The target is a DUF484 domain-containing protein from Alcaligenaceae.

Target sequence: MSEAATLTAETIAQFLQDNPAFFDEHAELFSSLKVPHPHARHTLSLGERQILTLRTRNKELEWKLSELLHNANSNEAISDHVTLWCTHMLAEQDPQRLPQRVVDGLRQEFRMLEVALRLWDLPALTDERFQGSDDMLQAFVAGLQKPYCGQEGYLPAHEWFDSKPGSVAMVPLTHEGRSIGVLAFAAEGAEHFKPDMGTTFLEILGKLASACLSRLNYAA

Starting minibinder sequence: SDVFDPETGRFDIDAFVELLEEFFRRLHNGELTFDSPEEFEEEIEEFIELLRLVFRYDFYPPYDS

Predicted complex (target, then binder):
């Protein structure tokens, strides 16, 4: 009926893969088996081999975790501010409230800045406070390859703010390659938005706001 | 789509934005519906949790640079 099986590495491996309960039933055997270590001159038990492997991996993970925790502590406040803004903006269910949510969330989380928003080419937008029908504004923003940072920008936009800006950032908003608006920040200090500063953070804010405001591309 | 580069593990903001825009497109055209406002908010929380991890662990704002 059954034939004596020839024990080969392949048949043993297949048996162990097909019968995982075998490891539980024979735990003491497996903890005591000797397994050659690639860098050792003597054999280790299977249990010792696994412990060495796990200790090496644990050390690597502890190093990576230490790096991640250091970075997380440095970023904690900014992460909290950005995620709170996104939570209020993205969870808003009425598209007509979205422009106000974008602006209010940024004002709440970045309190030393004035924030303004002007939008165009969005069919569902009805709130005239956020409409940017100025052709010169639209041309200026469409010409930006990245957020503008400096003391001037588009000078007529300085009137959007309660206080005269010392410096401004103007972040182009786009949806599917189309210019749909601008998100503007004003700071009191002339050196807050420097012309040579990195714009990666502003670019991310603009992309998140654009994704949210794209809901105004559709009728509700 | 994958919002992390499979080789580097780095976050791709453009891929994330595409997922978010697709979510809103499907919501608008009726392919995606929710039984309650709470279910919609839960889906938004999934996007937010991903962003929280990214901003906390993977991204340095230019605020430091």

All structures and binding effects described here are computed, and none has been measured.

## Mutant 1: F16G/R52V/Y60H

The starting design is the first template. Its F16, in helix 1, rests against target L208. R52, in helix 2, lies on target T83 and makes a backbone hydrogen bond with target S79, while Y60, in the C-terminal loop, grazes target N75.

The mutant is predicted to bind much worse, and the template stays. No reliable complex emerges, so its contacts cannot be read. Glycine removes an aromatic ring and valine shortens a long side chain, and since both favor helices less, the fold may suffer along with the interface.

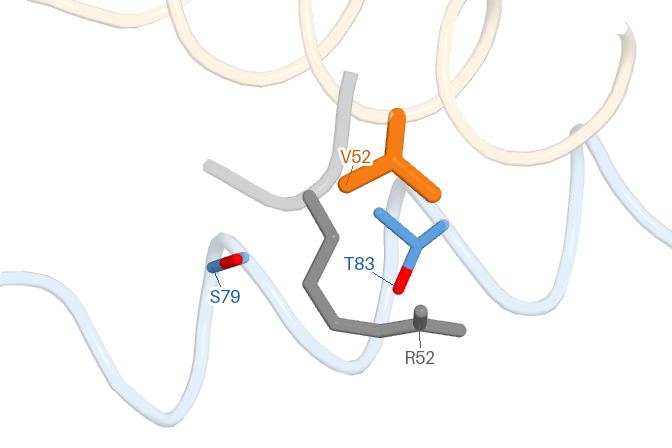
R52V overlaid on the template's pose near target S79 and T83, with the old side chain gray, the new one orange and target residues blue. In every panel, a dashed line is a polar contact in that particular model; the text goes by what most predictions agree on, which may be fewer bonds.

## Mutant 2: I13F/V17I/F40W/Y60R

In helix 1, I13 touches target I204, K207 and L208, and V17 touches target K207 and A211. F40, in helix 2, meets target A91 and Q93. Y60 only brushes target N75.

This combination outperforms the starting design in silico and becomes the template. F13 keeps the same partners, I17 also reaches target L208, and R60 remains marginal. W40 lies against target Q93 and R215 and hydrogen-bonds to the target's L90 backbone, which phenylalanine cannot do. Elsewhere, binder F24 gains target C212, while binder F16 loosens from L208, I44 leaves A91, and E21 loses its hydrogen bond to target H175. Fuller nonpolar packing and the indole hydrogen bond plausibly outweigh these losses, though no mutation is tested alone.

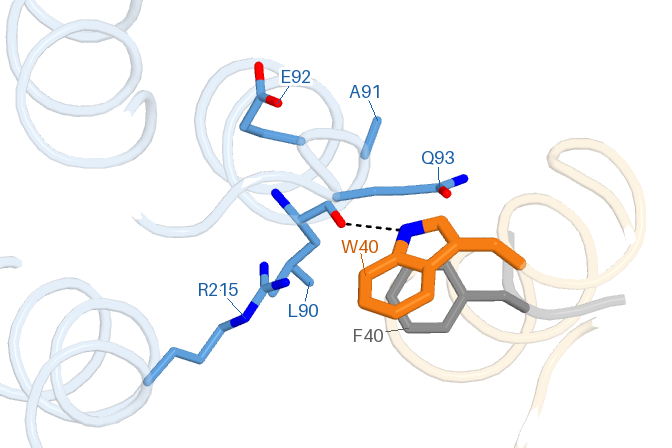
F40W with target L90, A91, E92, Q93 and R215.

## Mutant 3: F13I/D14W/F59K/P61S

Template F13 covers target I204, K207 and L208, and D14 forms a salt bridge with that same lysine. At the end of helix 2, F59 touches target I204, and loop residue P61 touches target N75.

The set is computed to be strongly unfavorable and is dropped. The binder sits differently: I13 retains only target I204, W14 lies across target E203, I204 and K207, and K59 just reaches target N71. Binder S61 hydrogen-bonds to target N75 and binder Y63 settles against it, but the salt bridge from binder R25 to target E176 breaks. The new contacts apparently cannot repay the lost charge pairs and aromatic packing.

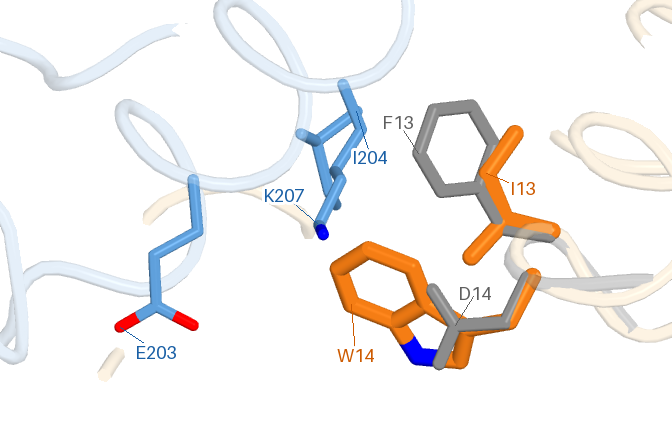
F13I/D14W near target E203, I204 and K207, with the old binder overlaid on the new pose.

## Mutant 4: I17Y/L20Y/Y63E

I17 sits against target K207, L208 and A211, and L20, a turn further along helix 1, against target L90 and A211. Y63, in the tail, has no lasting partner.

Predicted binding is far worse, so the template is unchanged. The model cannot place this binder with confidence. Both tyrosines would face the small target A211, where their bulk may hold the helices apart and their hydroxyls may lack partners.

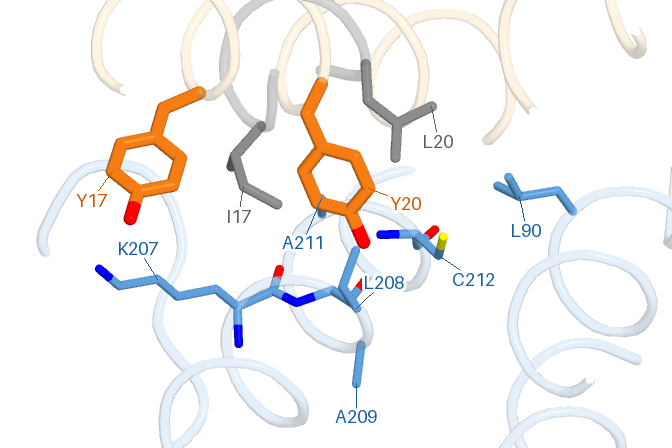
I17Y/L20Y superposed on the template's pose, with target L90, K207, L208 and A211.

## Mutant 5: L20N/E21K/F55Y/Y63W

L20 contacts target L90 and A211, and E21 also touches A211. F55, in helix 2, nestles among target S79, V82, T83 and I204. Y63 makes no consistent contact.

The mutant underperforms badly in silico and is set aside. With no dependable binding mode, the cause is a matter of inference. Asparagine and tyrosine bring polar groups to largely nonpolar sites, where burial would cost them their water, and K21 reverses a charge.

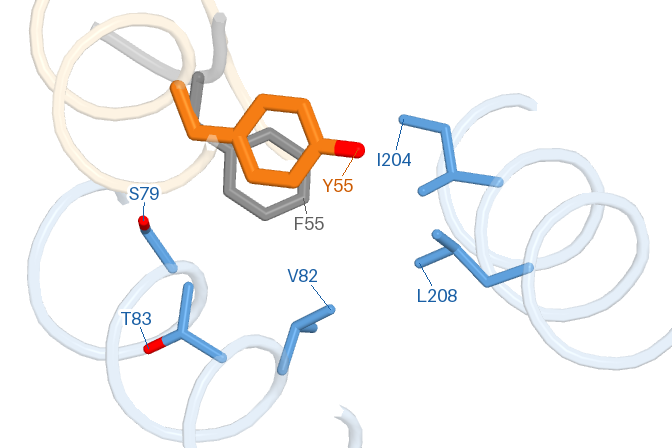
F55Y overlaid on the template's pose, among target S79, V82, T83, I204 and L208.

## Mutant 6: R25K/L51M/R52E/P61E

R25 pairs with E176 in a target loop, and L51 touches target T83 and C86. In this template, R52 forms a salt bridge with target D80 and a hydrogen bond with target T83. P61 rests on target N75.

These mutations are computed to be highly unfavorable and are not kept. The complex is too uncertain to give contacts. K25 and M51 are conservative replacements, whereas E52 would set a negative charge beside target D80, making repulsion a plausible contributor.

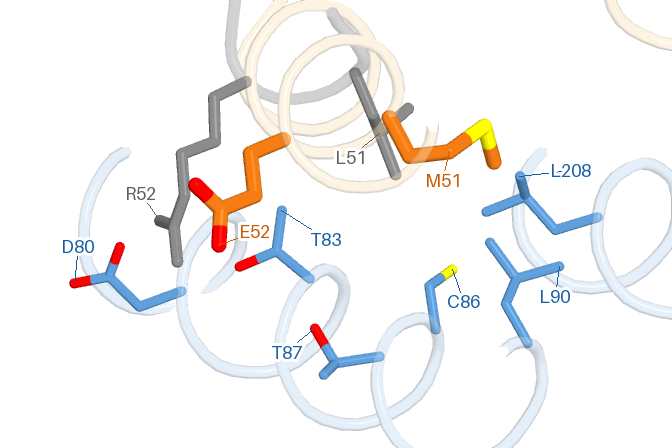
L51M/R52E placed on the template's pose, near target D80, T83, C86 and T87.

## Mutant 7: F13V/P37L/Y63P

F13 lies over target I204, K207 and L208. P37, at the start of helix 2, has only glancing contact with target Q93, and Y63 has no regular partner.

This mutant is predicted to bind far worse than the template, which is retained. No clear docking is found. Valine probably covers less of the patch beneath F13, and losing a proline well suited to starting a helix could also matter.

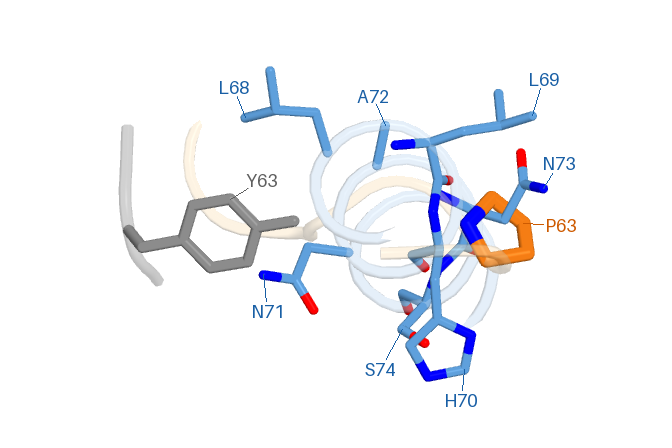
Y63P overlaid on the template's pose, beside target residues L68 to S74.

## Mutant 8: F13Y/F24Y/R25E/F59Q

F13 and F59 both touch target I204, with F13 extending to target K207 and L208. F24 sits among target L90, C212 and R215, and R25 is paired with target E176.

In silico, the mutant underperforms by a wide margin and is discarded. Its placement is unresolved. E25 would turn an attraction to target E176 into a repulsion, while the other mutations add polarity where plain phenyl rings meet the target.

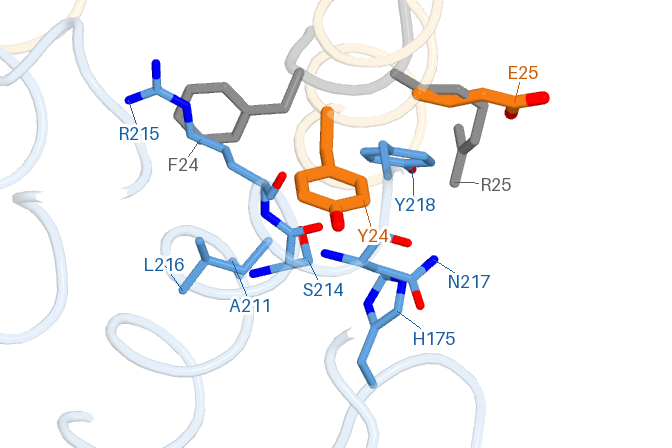
F24Y/R25E superposed on the template's pose, with target H175, A211, R215 and Y218.

## Mutant 9: L19R/E21R/F24L/P61N

In helix 1, L19 has no persistent target contact, E21 touches target A211, and F24 meets target L90, C212 and R215. P61 lies by target N75.

The computed effect is strongly unfavorable, and the template stands. No trustworthy interface is predicted. Leucine may underfill the space that F24 occupies, and the added arginines make helix 1 more positive as it faces a target helix bearing K207 and R215.

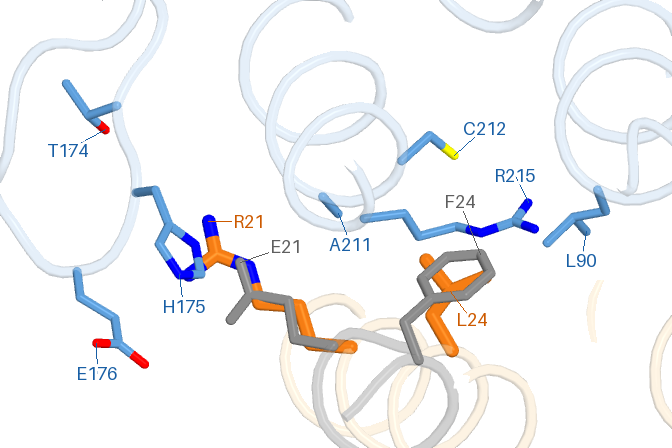
F24L/E21R with target L90, H175, E176, A211, C212 and R215.

## Mutant 10: L20M/W40S/F59M/Y63K

L20 touches target L90 and A211, and F59 touches target I204. W40 hydrogen-bonds to the target's L90 backbone and leans on target Q93 and R215. Y63 is unengaged.

Much worse binding is predicted, and nothing is carried forward. The binder finds no well-defined position. The methionines preserve nonpolar character, so the leading suspect is serine, which is too short to replace the indole's packing and probably its hydrogen bond.

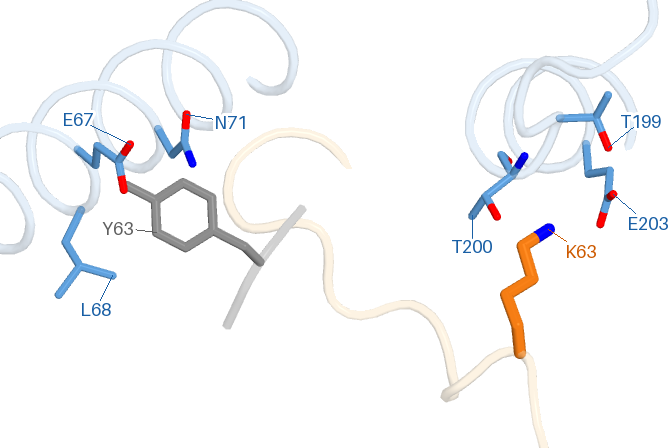
Y63K overlaid on the template's pose, near target E67, L68, N71 and E203.

## Mutant 11: P37N/W40S/Y63E

P37 skims target Q93, and Y63 has no fixed partner. W40 holds the target's L90 backbone and contacts target Q93 and R215.

The mutant falls well short of the template in silico and is rejected. Again the complex is uncertain. Because the other replaced residues contribute so little contact, this strengthens the case against W40S, although an effect of P37N on the fold cannot be excluded.

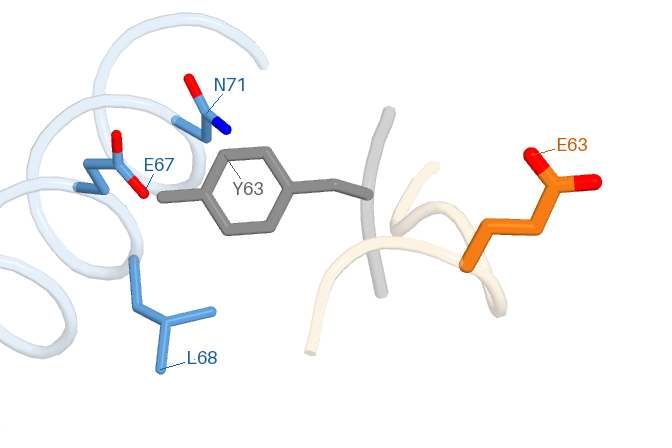
Y63E placed on the template's pose, beside target E67, L68 and N71.

## Mutant 12: F16L/E21A/F55V

Template F16 makes only slight contact with target L208, and E21 touches target A211. F55 spans target S79, V82, T83 and I204.

This trio is computed to be very unfavorable, leaving the template in place. L16 and A21 have no stable hold on the target. V55 keeps target S79 and makes a backbone hydrogen bond with target N75, but loses target V82, T83 and I204. Binder F47, R52 and R56 pick up contacts with target L90, S79 and A72, respectively. These seem a poor substitute for a ring that bridges two target helices.

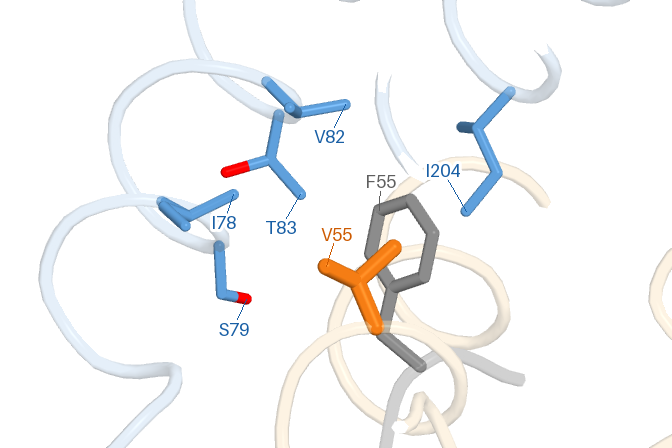
F55V with target I78, S79, V82, T83 and I204.

## Mutant 13: F13L/L20D/F59D/Y63R

F13 contacts target I204, K207 and L208, L20 contacts target L90 and A211, and F59 contacts target I204. Y63 stays clear of any steady interaction.

The mutant is predicted to bind much worse and is not adopted. No credible arrangement is obtained. Both aspartates would press a charge against nonpolar target side chains, a likely penalty because carboxylates are costly to strip of water.

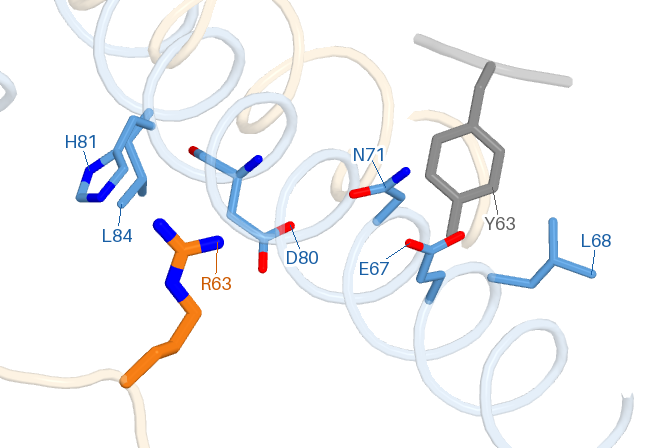
Y63R overlaid on the template's pose, with target E67, L68, N71, D80, H81 and L84.

## Mutant 14: I17M/E21Y/W40S

I17 and E21 both meet target A211, and I17 also meets target K207 and L208. W40 lies by target Q93 and R215, bonded to the target's L90 backbone.

This mutant heavily underperforms the template in silico, so it is dropped. Its contacts cannot be assigned. The result fits the earlier mutants carrying W40S, but flexible M17 and bulky Y21 may disturb helix 1 packing too.

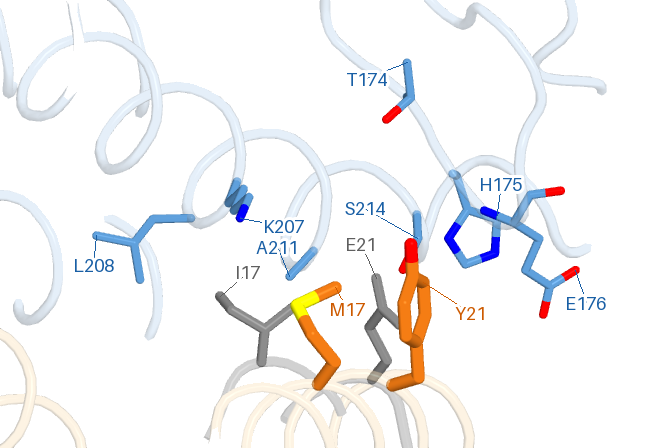
I17M/E21Y superposed on the template's pose, near target H175, K207, L208 and A211.

## Mutant 15: E21G/F55R/P61Q

E21 touches target A211 and P61 touches target N75. F55 fills the site lined by target S79, V82, T83 and I204.

Computation finds the combination markedly unfavorable, and the template is kept. The binding geometry is undetermined. Arginine has the reach to occupy the F55 site but would bring a charge against target V82 and I204, while glycine may weaken helix 1.

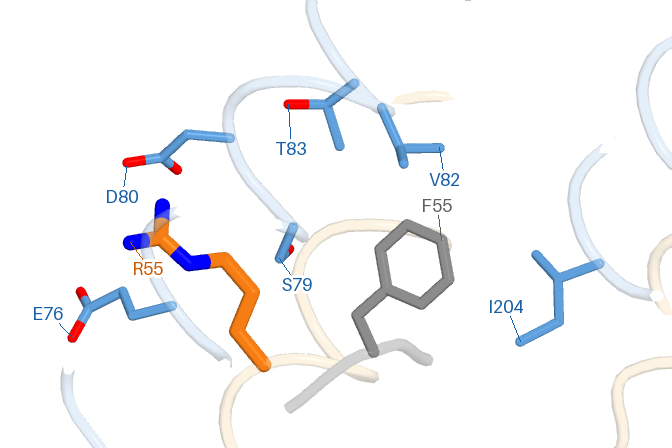
F55R overlaid on the template's pose, among target S79, D80, V82, T83 and I204.

## Mutant 16: I17Y/W40Y/F55S/P62S

I17 meets target K207, L208 and A211, and F55 meets target S79, V82, T83 and I204. W40 supplies the hydrogen bond to the target's L90 backbone. P62 has no enduring contact.

The mutant is predicted to bind far worse and is abandoned. It yields no convincing complex. Y17 may crowd its site, S55 would leave a gap, and Y40 carries its hydrogen-bond donor in a different place from tryptophan. Any of these could contribute.

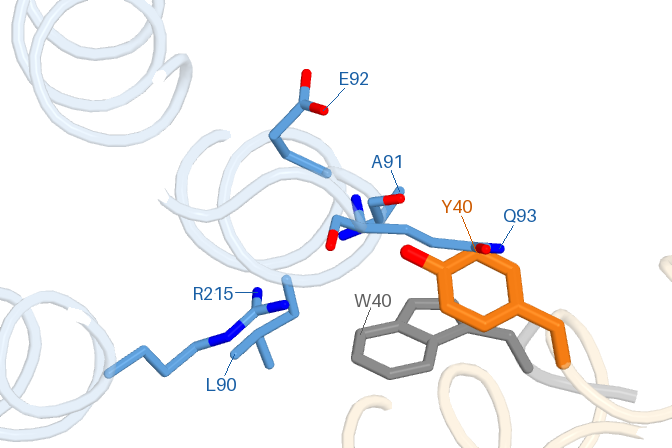
W40Y placed on the template's pose, with target L90, A91, E92, Q93 and R215.

## Mutant 17: I44V/E46G/R56Y

All of these positions lie in helix 2. I44 touches target L90, while E46 and R56 have no sustained target contact in the template.

The combination is computed to be favorable and becomes the new template. V44 still touches target L90, neither G46 nor Y56 engages the target consistently, and the binder moves somewhat on the surface. The contacts do not explain the gain. A smaller residue at 44 might let the helices settle differently, but its effect is not isolated.

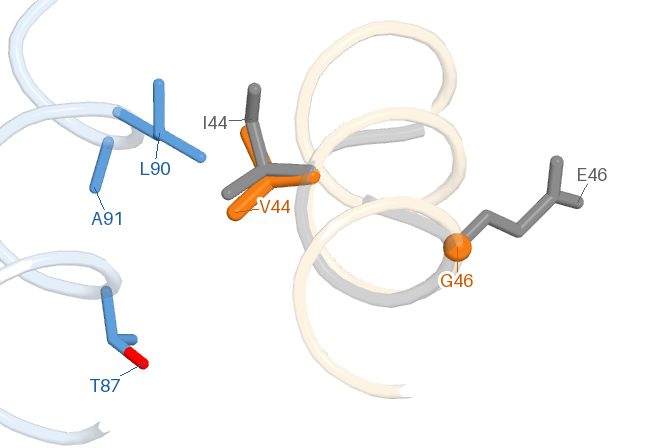
I44V/E46G with target T87, L90 and A91.

## Mutant 18: E21I/F24L/D58N

In the new template, E21 touches target A211, and F24 contacts target L90, A211, C212 and R215. D58, late in helix 2, has no regular partner.

The mutant underperforms sharply in silico and is not retained. No secure placement is found. As in mutant 9, both F24L and a replacement of E21 are present, so a lost aromatic ring and a lost negative charge cannot be told apart as causes.

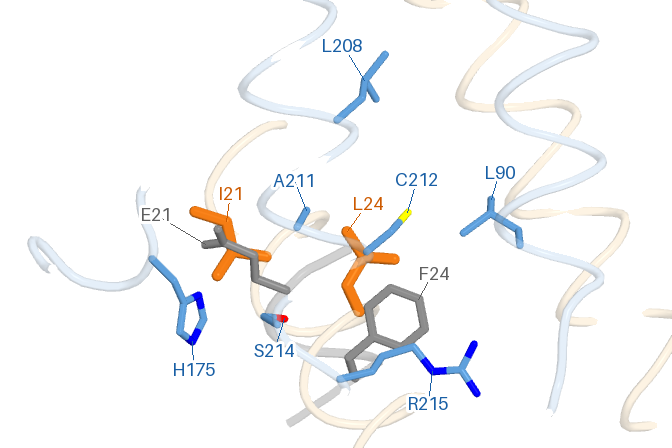
F24L/E21I overlaid on the template's pose, with target L90, H175, A211, C212 and R215.

## What the target wants from a binder

The best design is mutant 17, which differs from the start by I13F/V17I/F40W/I44V/E46G/R56Y/Y60R. It is predicted to bind far better than the starting design, with a confidently modelled interface.

Final sequence: SDVFDPETGRFDFDAFIELLEEFFRRLHNGELTFDSPEEWEEEVEGFIELLRLVFYYDFRPPYDS

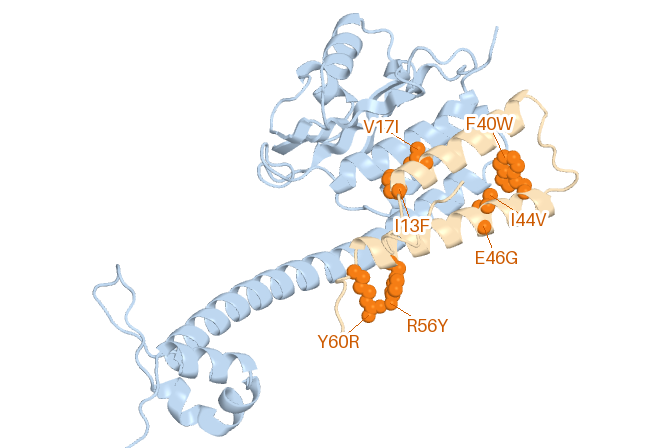
The final complex, with the target pale blue, the binder pale orange and side chains that differ from the start as orange spheres.

The predictions favor two binder helices presenting a closely fitted nonpolar face. On helix 1, this means phenylalanine at 13 over target I204, K207 and L208, medium aliphatic residues at 17 and 20 around target A211, and phenylalanine at 24 between target L90 and R215. On helix 2, tryptophan at 40 combines packing with a hydrogen bond to the target's L90 backbone. Aliphatic V44, I48 and L51 cover target C86, T87 and L90, while binder F55 and F59 bring phenyl rings to target I204 and the helix running from N75 to V82.

At the rim, the modelled interface favors complementary charges: binder D14 for target K207 and binder R25 for target E176. Binder E21, H28 and R52 touch target A211, Y218 and T83, respectively, and every mutant replacing E21 or R52 is predicted to bind worse.

The predictions argue against shrinking the aromatic anchors, putting polar or charged groups at 20, 55 or 59, crowding 17 and 20 with tyrosine, or reversing the rim charges. The tail offers little contact to build on. Since every mutant combines several mutations, these preferences are inferences from the overall pattern.